Nanobody variants against a Bacillus DUF3942 family protein

The target was a DUF3942 family protein from Bacillus: MSKLDQFIERAKAYVVTDVEEKALREKYKEVIMSTMQKIRDGLKQVEGYDYHVDAEETYSNLTLHDKKVVIMIDSVKNHITVYENSDIIDEIILKEGHLFSTKHEQIFTEDILVDYLNETFKGIIG

The starting nanobody, numbered sequentially along the chain: EVQLLESGGGEVQPGGSLRLSCAASGFTISDYRMSWYRQAPGKQREWVSIILTDGSTFYAESVKGRFTISRDNAKNTLYLQMSSLRAEDTAVYYCAKTDSPKSAVVGYWGQGTLVTVKP

A model of the two together, with the target as the first chain:
Amino acid sequence: MSKLDQFIERAKAYVVTDVEEKALREKYKEVIMSTMQKIRDGLKQVEGYDYHVDAEETYSNLTLHDKKVVIMIDSVKNHITVYENSDIIDEIILKEGHLFSTKHEQIFTEDILVDYLNETFKGIIG
Amino acid sequence: EVQLLESGGGEVQPGGSLRLSCAASGFTISDYRMSWYRQAPGKQREWVSIILTDGSTFYAESVKGRFTISRDNAKNTLYLQMSSLRAEDTAVYYCAKTDSPKSAVVGYWGQGTLVTVKP
């Protein structure tokens, strides 16, 4: 393999990694951020102060009273981690162009995210 | 100019403790999500812990209950208190700052400090 071929292979690896990272961020925004934005917008319709919502492009937080769900991109490992309070409850990867829940072994959707929220907050909101 | 300078690494026996420090300059650490990562020889760099702007802390499962992240806003310094150290904790530890106040994506790394836990 020539020096040029070796350079091209290293450049291809870099370009593929960049595409995968951008794709992960795009899917995070499409599925996770959009869900969190709907929650934030819904909660703004009522007066109250014992809650907090972050609906950001790589980071999400829903805190109600003393419980929280936090979701963060790890761009180094190219995955997403879901926390209930301080406990990891799912790790999500990009698989065949979709967010994939490793816990449920299926595509990660708004409905799965809502299932996590319902489970975490059932003692507060019923 | 953003700078992150880690210190406090060294050699310890299993079960021992170390406190890592990360002196930050060029920004206010309380405005950002700050984190520790580590990289063992031949392995991918992995997340260890994060402290959010509101002071909430989160940990990788492998270190939960043994490591404590904290910060001193007056000294603009991030800390990692490590206890019950194991051979698996041997790594270069990096302080990390996100690329913006609203991001979880690392934008800046320190040069690292080596922690060696003797088998």

All structures and binding effects described here were computed, and none should be taken as an experimental measurement.

Step 1 combined Y59F and S103R, and the variant's predicted engagement with the target faded sharply. In the starting binder, Tyr59 in CDR2 only grazed target Ile88, and Ser103 in CDR3 only grazed target Thr58. The variant could not be placed reliably on the target. Such slight contacts did not explain so large a loss, although a long, charged arginine may have been hard to accommodate.

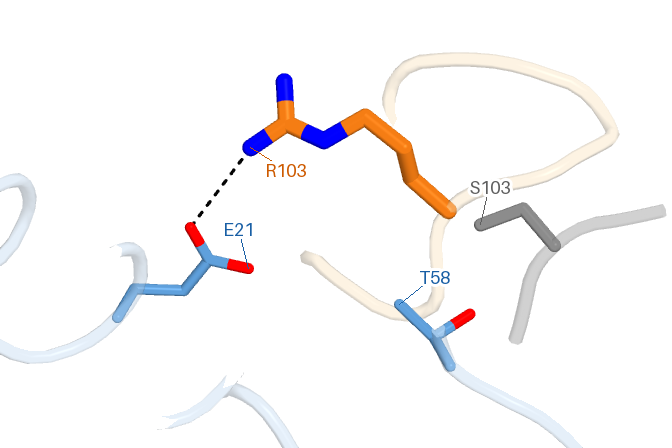
S103R near target Glu21 and Thr58, with the old side chain in gray, the new one in orange and target residues in blue. Only one of the repeated predictions is pictured each time, with dashes for its possible hydrogen bonds; only those that persist from model to model count as bonds in the text.

As for F58P with V106P in step 2, the binder ended up with far worse predicted binding than the start. Binder Phe58 in CDR2 had rested against target Val70, Tyr83, Asn85 and Ser86, while binder Val106 in CDR3 had brushed target Ser75. No dependable complex emerged. Proline restricts the backbone and lacks an amide hydrogen, so either mutation could have distorted the binding surface.

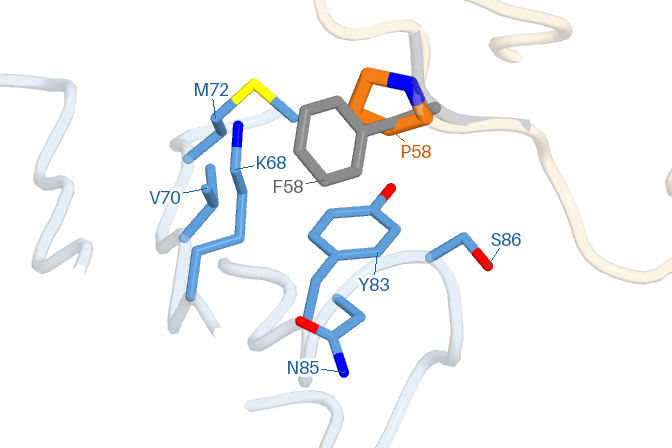
F58P, with the variant laid onto the earlier pose, near target Val70, Tyr83, Asn85 and Ser86.

In step 3, R33W and A104M were predicted to make the binder bind about as well as before. Binder Trp33 in CDR1 lay against target Tyr59, as the arginine had. Binder Met104 in CDR3 kept alanine's backbone hydrogen bond to target Thr58 and its packing with target Thr58 and Met72. The larger side chains thus reached no new partners, gains and losses elsewhere seemed to cancel, and the start remained the running best.

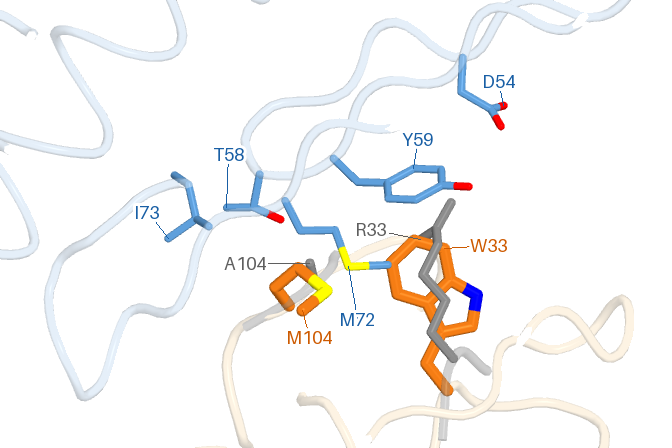
A104M and R33W with target Asp54, Thr58, Tyr59, Met72 and Ile73.

Step 4 paired F58Y with K102P, and this variant's modelled hold on the target weakened. Binder Lys102 in CDR3 had leaned on target Glu56, and binder Phe58 on the patch around target Tyr83. The variant's position was too uncertain to read new contacts from. The cost could have come from a hydroxyl entering a partly nonpolar patch, from proline constraining CDR3, or from both.

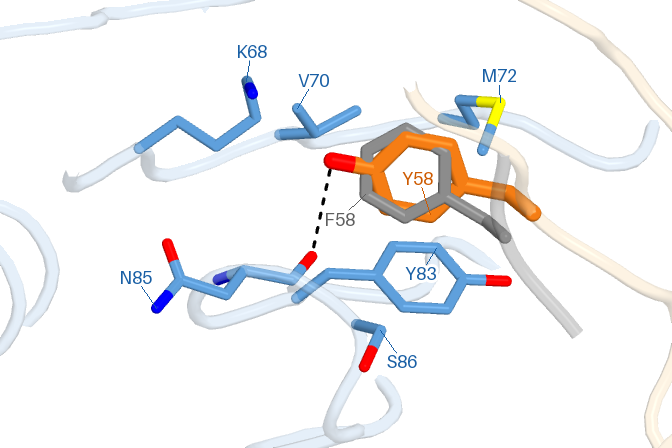
F58Y beside target Val70, Tyr83, Asn85 and Ser86.

With F58T alone in step 5, the binder was expected to end up binding far worse than the start. It had no trustworthy placement on the target. Threonine is short, polar and branched next to the backbone, so it probably could not cover target Val70 and Tyr83 as the phenyl ring had.

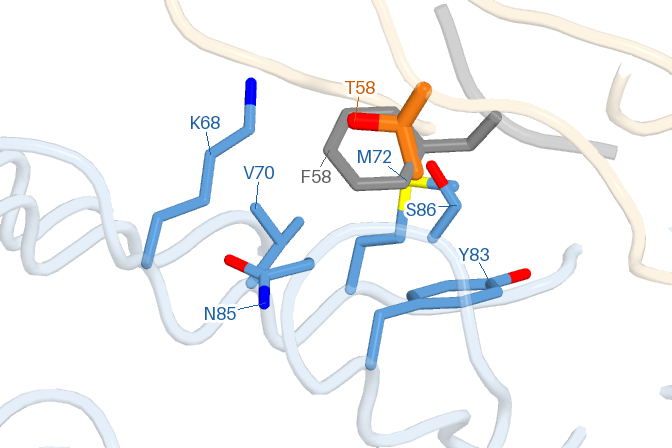
F58T among target Val70, Met72, Tyr83 and Ser86.

In step 6, V105I made the binder bind the target far better, according to the prediction. Binder Val105 in CDR3 had touched target Arg25, Thr58 and Ser75, and isoleucine kept these while also reaching target Ile73. Next door, the backbone of binder Val106 gained a hydrogen bond to target Ser75, though binder Ala104 lost contact with target Met72. The extra carbon plausibly filled a gap while preserving valine's branching at the beta carbon, which favors an extended backbone. This variant became the running best.

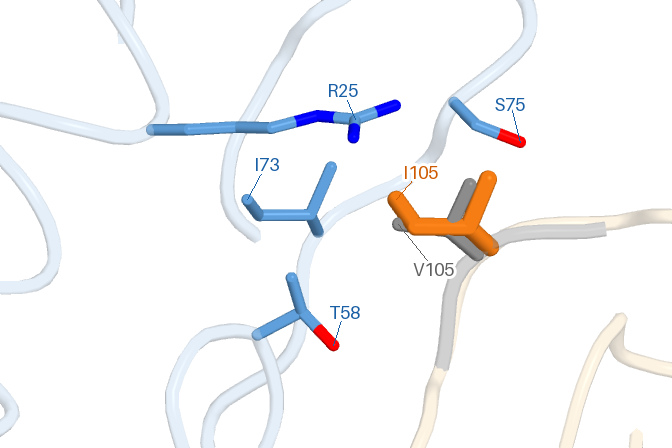
V105I with target Arg25, Thr58, Ile73 and Ser75.

Step 7 added F58L, and computed engagement with the target intensified. Binder Leu58 still sat against target Val70, Tyr83 and Ser86 but no longer met target Asn85, and binder Gln44 in the framework picked up packing with target Val76. The position apparently did not need an aromatic ring, provided the side chain was hydrophobic and had more reach than threonine. F58L was carried forward with V105I.

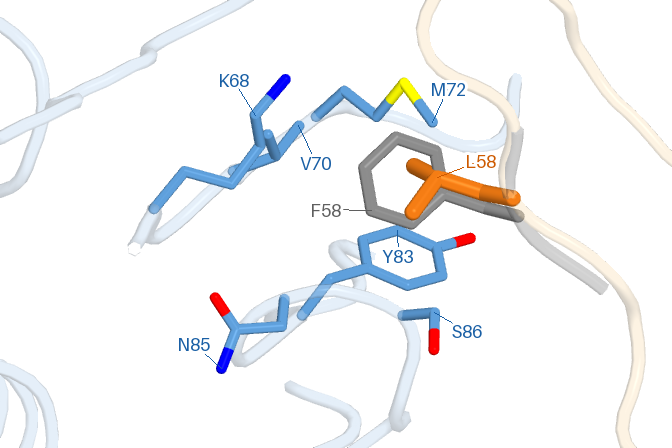
F58L beside target Val70, Tyr83, Asn85 and Ser86.

As for K102P with I105G in step 8, predicted binding ended up far worse than for the running best. Binder Lys102 had contacted target Glu56, and binder Ile105 had nestled among target Arg25, Thr58, Ile73 and Ser75. Neither replacement held a consistent contact. The binder also shifted, and its framework residues Tyr37 and Gln44 let go of target Val76, suggesting that CDR3 helped to position the rest of the interface.

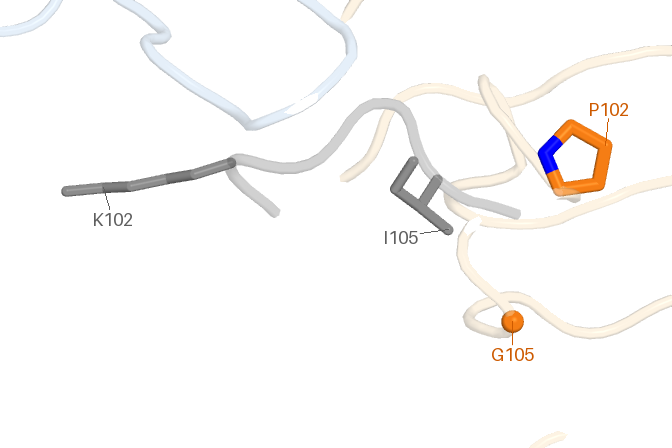
I105G and K102P, with the old binder laid onto the new pose and no target residue near enough to draw.

Step 9 tried I105G by itself, which was predicted to make the binder bind far worse. No reliable bound arrangement was found. Glycine removes the side chain that had packed against target Thr58, Ile73 and Ser75, and it probably loosened the loop too. This mutation was enough for a large loss without K102P.

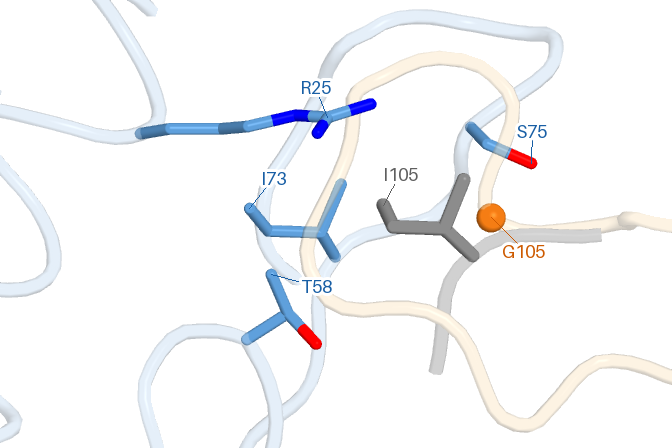
I105G, with the variant laid onto the earlier pose, near target Arg25, Thr58, Ile73 and Ser75.

In step 10, the L58T variant's expected engagement with the target fell steeply. Binder Leu58 had covered target Val70, Tyr83 and Ser86, whereas the threonine variant could not be positioned with any certainty. Threonine had now fared badly in place of both phenylalanine and leucine, supporting the idea that this site needed a larger nonpolar group.

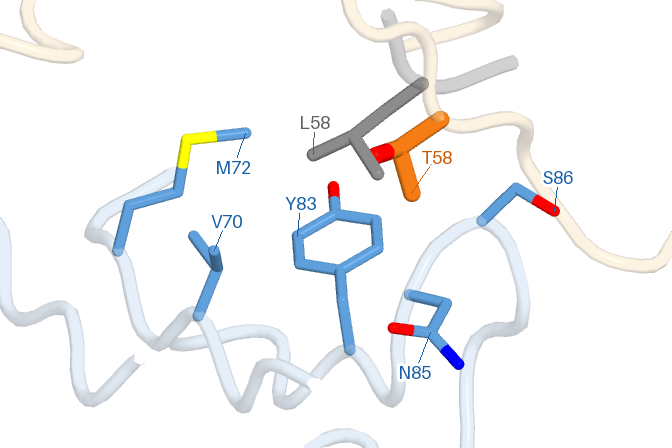
L58T with target Val70, Met72, Tyr83, Asn85 and Ser86.

With R33F and A104S in step 11, the binder ended up binding better in the prediction. Binder Phe33 took over arginine's contact with target Tyr59. Binder Ser104 kept the backbone hydrogen bond to target Thr58, and its hydroxyl added hydrogen bonds to that residue's side chain and to the backbone of target Thr58 and Ile73. It also touched target Met72. Elsewhere, binder Lys102 gained a salt bridge with target Asp54, while packing was lost between binder Gln44 and target Val76 and between binder Leu58 and target Val70.

A small hydroxyl satisfying nearby polar groups was an attractive explanation, but the aromatic pairing at binder position 33 may also have helped, and neither mutation was tested alone. Both joined the running best.

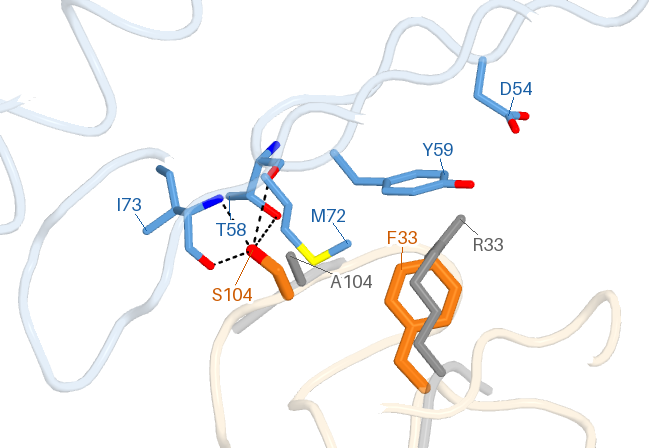
A104S and R33F with target Asp54, Thr58, Tyr59, Met72 and Ile73.

In step 12, F33Y and I105L were computed to make the binder bind far worse. Binder Tyr33 still met target Tyr59. Binder Leu105 kept target Thr58, Ile73 and Ser75 and also reached target Arg25, which isoleucine no longer packed against in the running best. Binder Gln44 even regained target Val76, so the contacts did not explain the loss. Leucine's different branching or tyrosine's added hydroxyl might have been responsible.

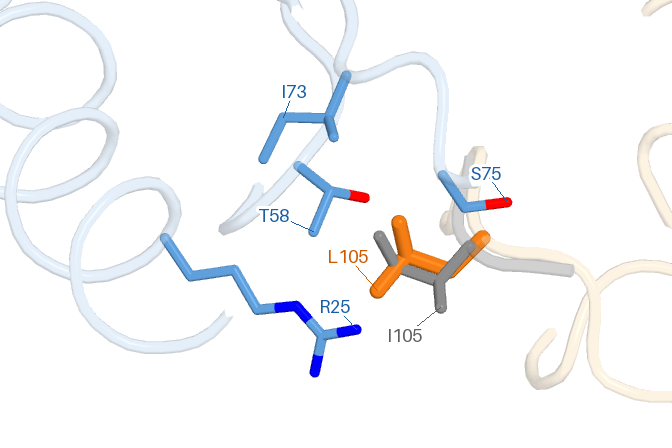
I105L with target Arg25, Thr58, Ile73 and Ser75.

Step 13 introduced I50V, and predicted engagement with the target remained about steady. Binder Ile50 in CDR2 had pressed against target Met72, which the shorter valine only skimmed. Close packing there seemed to contribute little, and the running best kept its isoleucine.

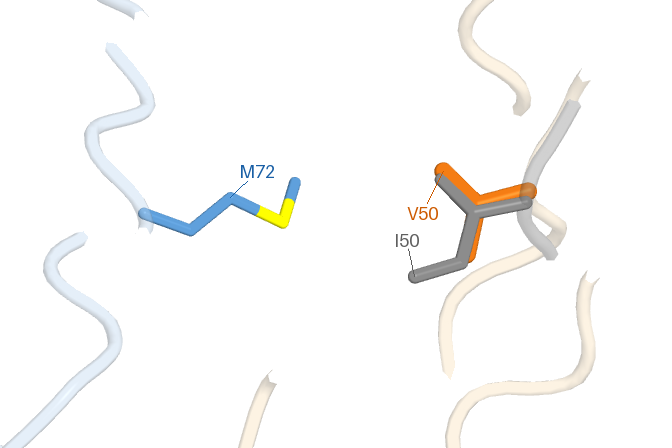
I50V next to target Met72.

As for S103L in step 14, the binder ended up with far worse modelled binding. Binder Leu103 packed against target Thr58, which serine had hardly reached, so the added contact gave no hint of the loss. A bulky hydrophobic group may have disturbed the loop beside binder Ser104. That would also fit the result with arginine in step 1, although a second mutation was present there.

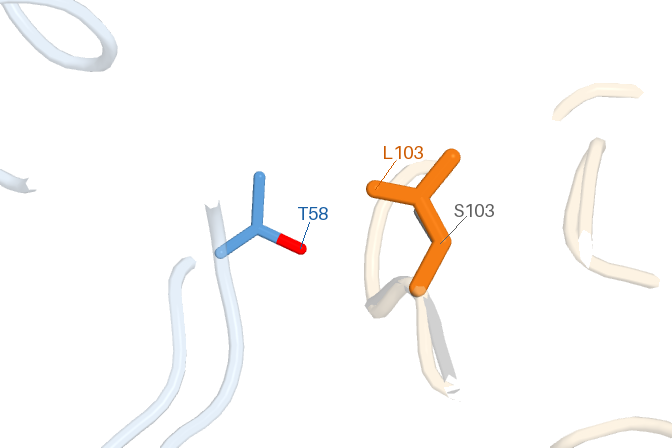
S103L next to target Thr58.

In step 15, K102Y and S104H were predicted to make the binder bind the target far worse. In the running best, binder Lys102 lay against target Asp54 and Glu56, forming a salt bridge with the former, and binder Ser104 hydrogen bonded to target Thr58 and Ile73. The variant gave no credible complex. Tyrosine removed the positive charge, and a rigid histidine ring probably could not reproduce serine's bonding geometry. Size alone was a doubtful explanation at binder position 104, since methionine had been tolerated in step 3.

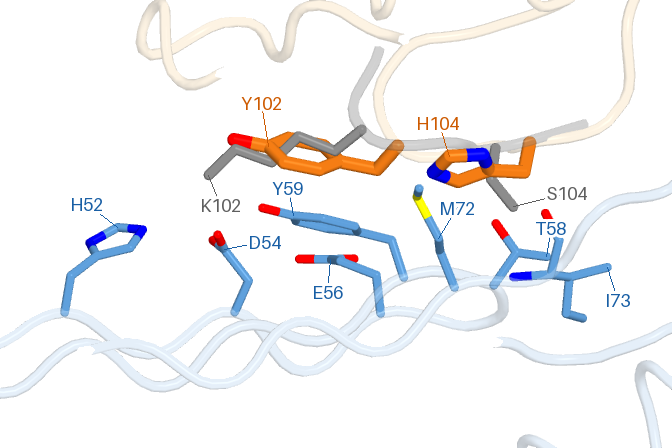
S104H and K102Y with target residues including Asp54, Glu56, Thr58, Met72 and Ile73.

The best design overall came from step 11 and carried R33F, F58L, A104S and V105I. It was predicted to bind far better than the start, and its interface was modelled with confidence.

Its sequence was: EVQLLESGGGEVQPGGSLRLSCAASGFTISDYFMSWYRQAPGKQREWVSIILTDGSTLYAESVKGRFTISRDNAKNTLYLQMSSLRAEDTAVYYCAKTDSPKSSIVGYWGQGTLVTVKP

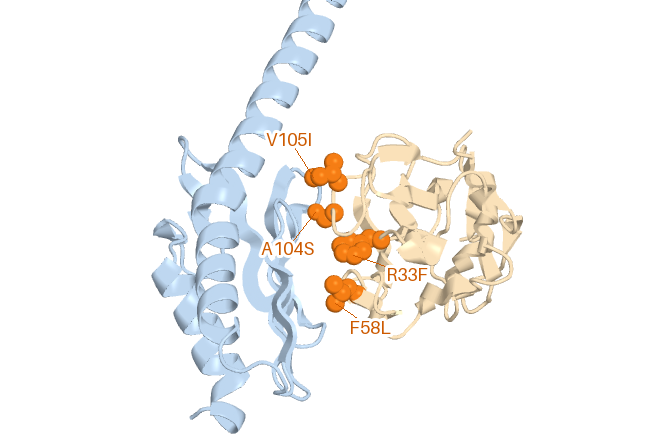
The whole final complex, with the target in pale blue, the binder in pale orange and side chains that differ from the start as orange spheres.

Against this target, the predictions favored a CDR3 fitted closely to target Thr58, Ile73 and Ser75. The clearest preference was for isoleucine at binder position 105, accompanied by a backbone hydrogen bond from binder Val106 to target Ser75. Binder position 58 did best with a sizeable hydrophobic side chain against target Tyr83, with leucine ahead of phenylalanine. A hydrogen-bonding serine at binder position 104 and a phenylalanine at 33, facing target Tyr59, were favored as a pair. The best design also kept a small Ser103 and a positive Lys102 beside target Asp54 and Glu56, while binder position 50 accepted isoleucine or valine.

Other contacts supported the final interface but were never varied. Binder Tyr37 and Trp109 rested on target Val76, binder Trp47 on target Tyr83, and binder Leu52 on target Tyr59. Salt bridges joined binder Asp54 to target Lys68 and binder Lys64 to target Asp87.

In the binder, the predictions argued most directly against threonine at 58, leucine at 103 and glycine at 105. Proline at 58, 102 or 106, tyrosine at 33, 58 or 102, phenylalanine at 59, arginine at 103, histidine at 104 and leucine at 105 appeared only in disfavored pairs, so they warranted caution even though their individual costs remained unknown.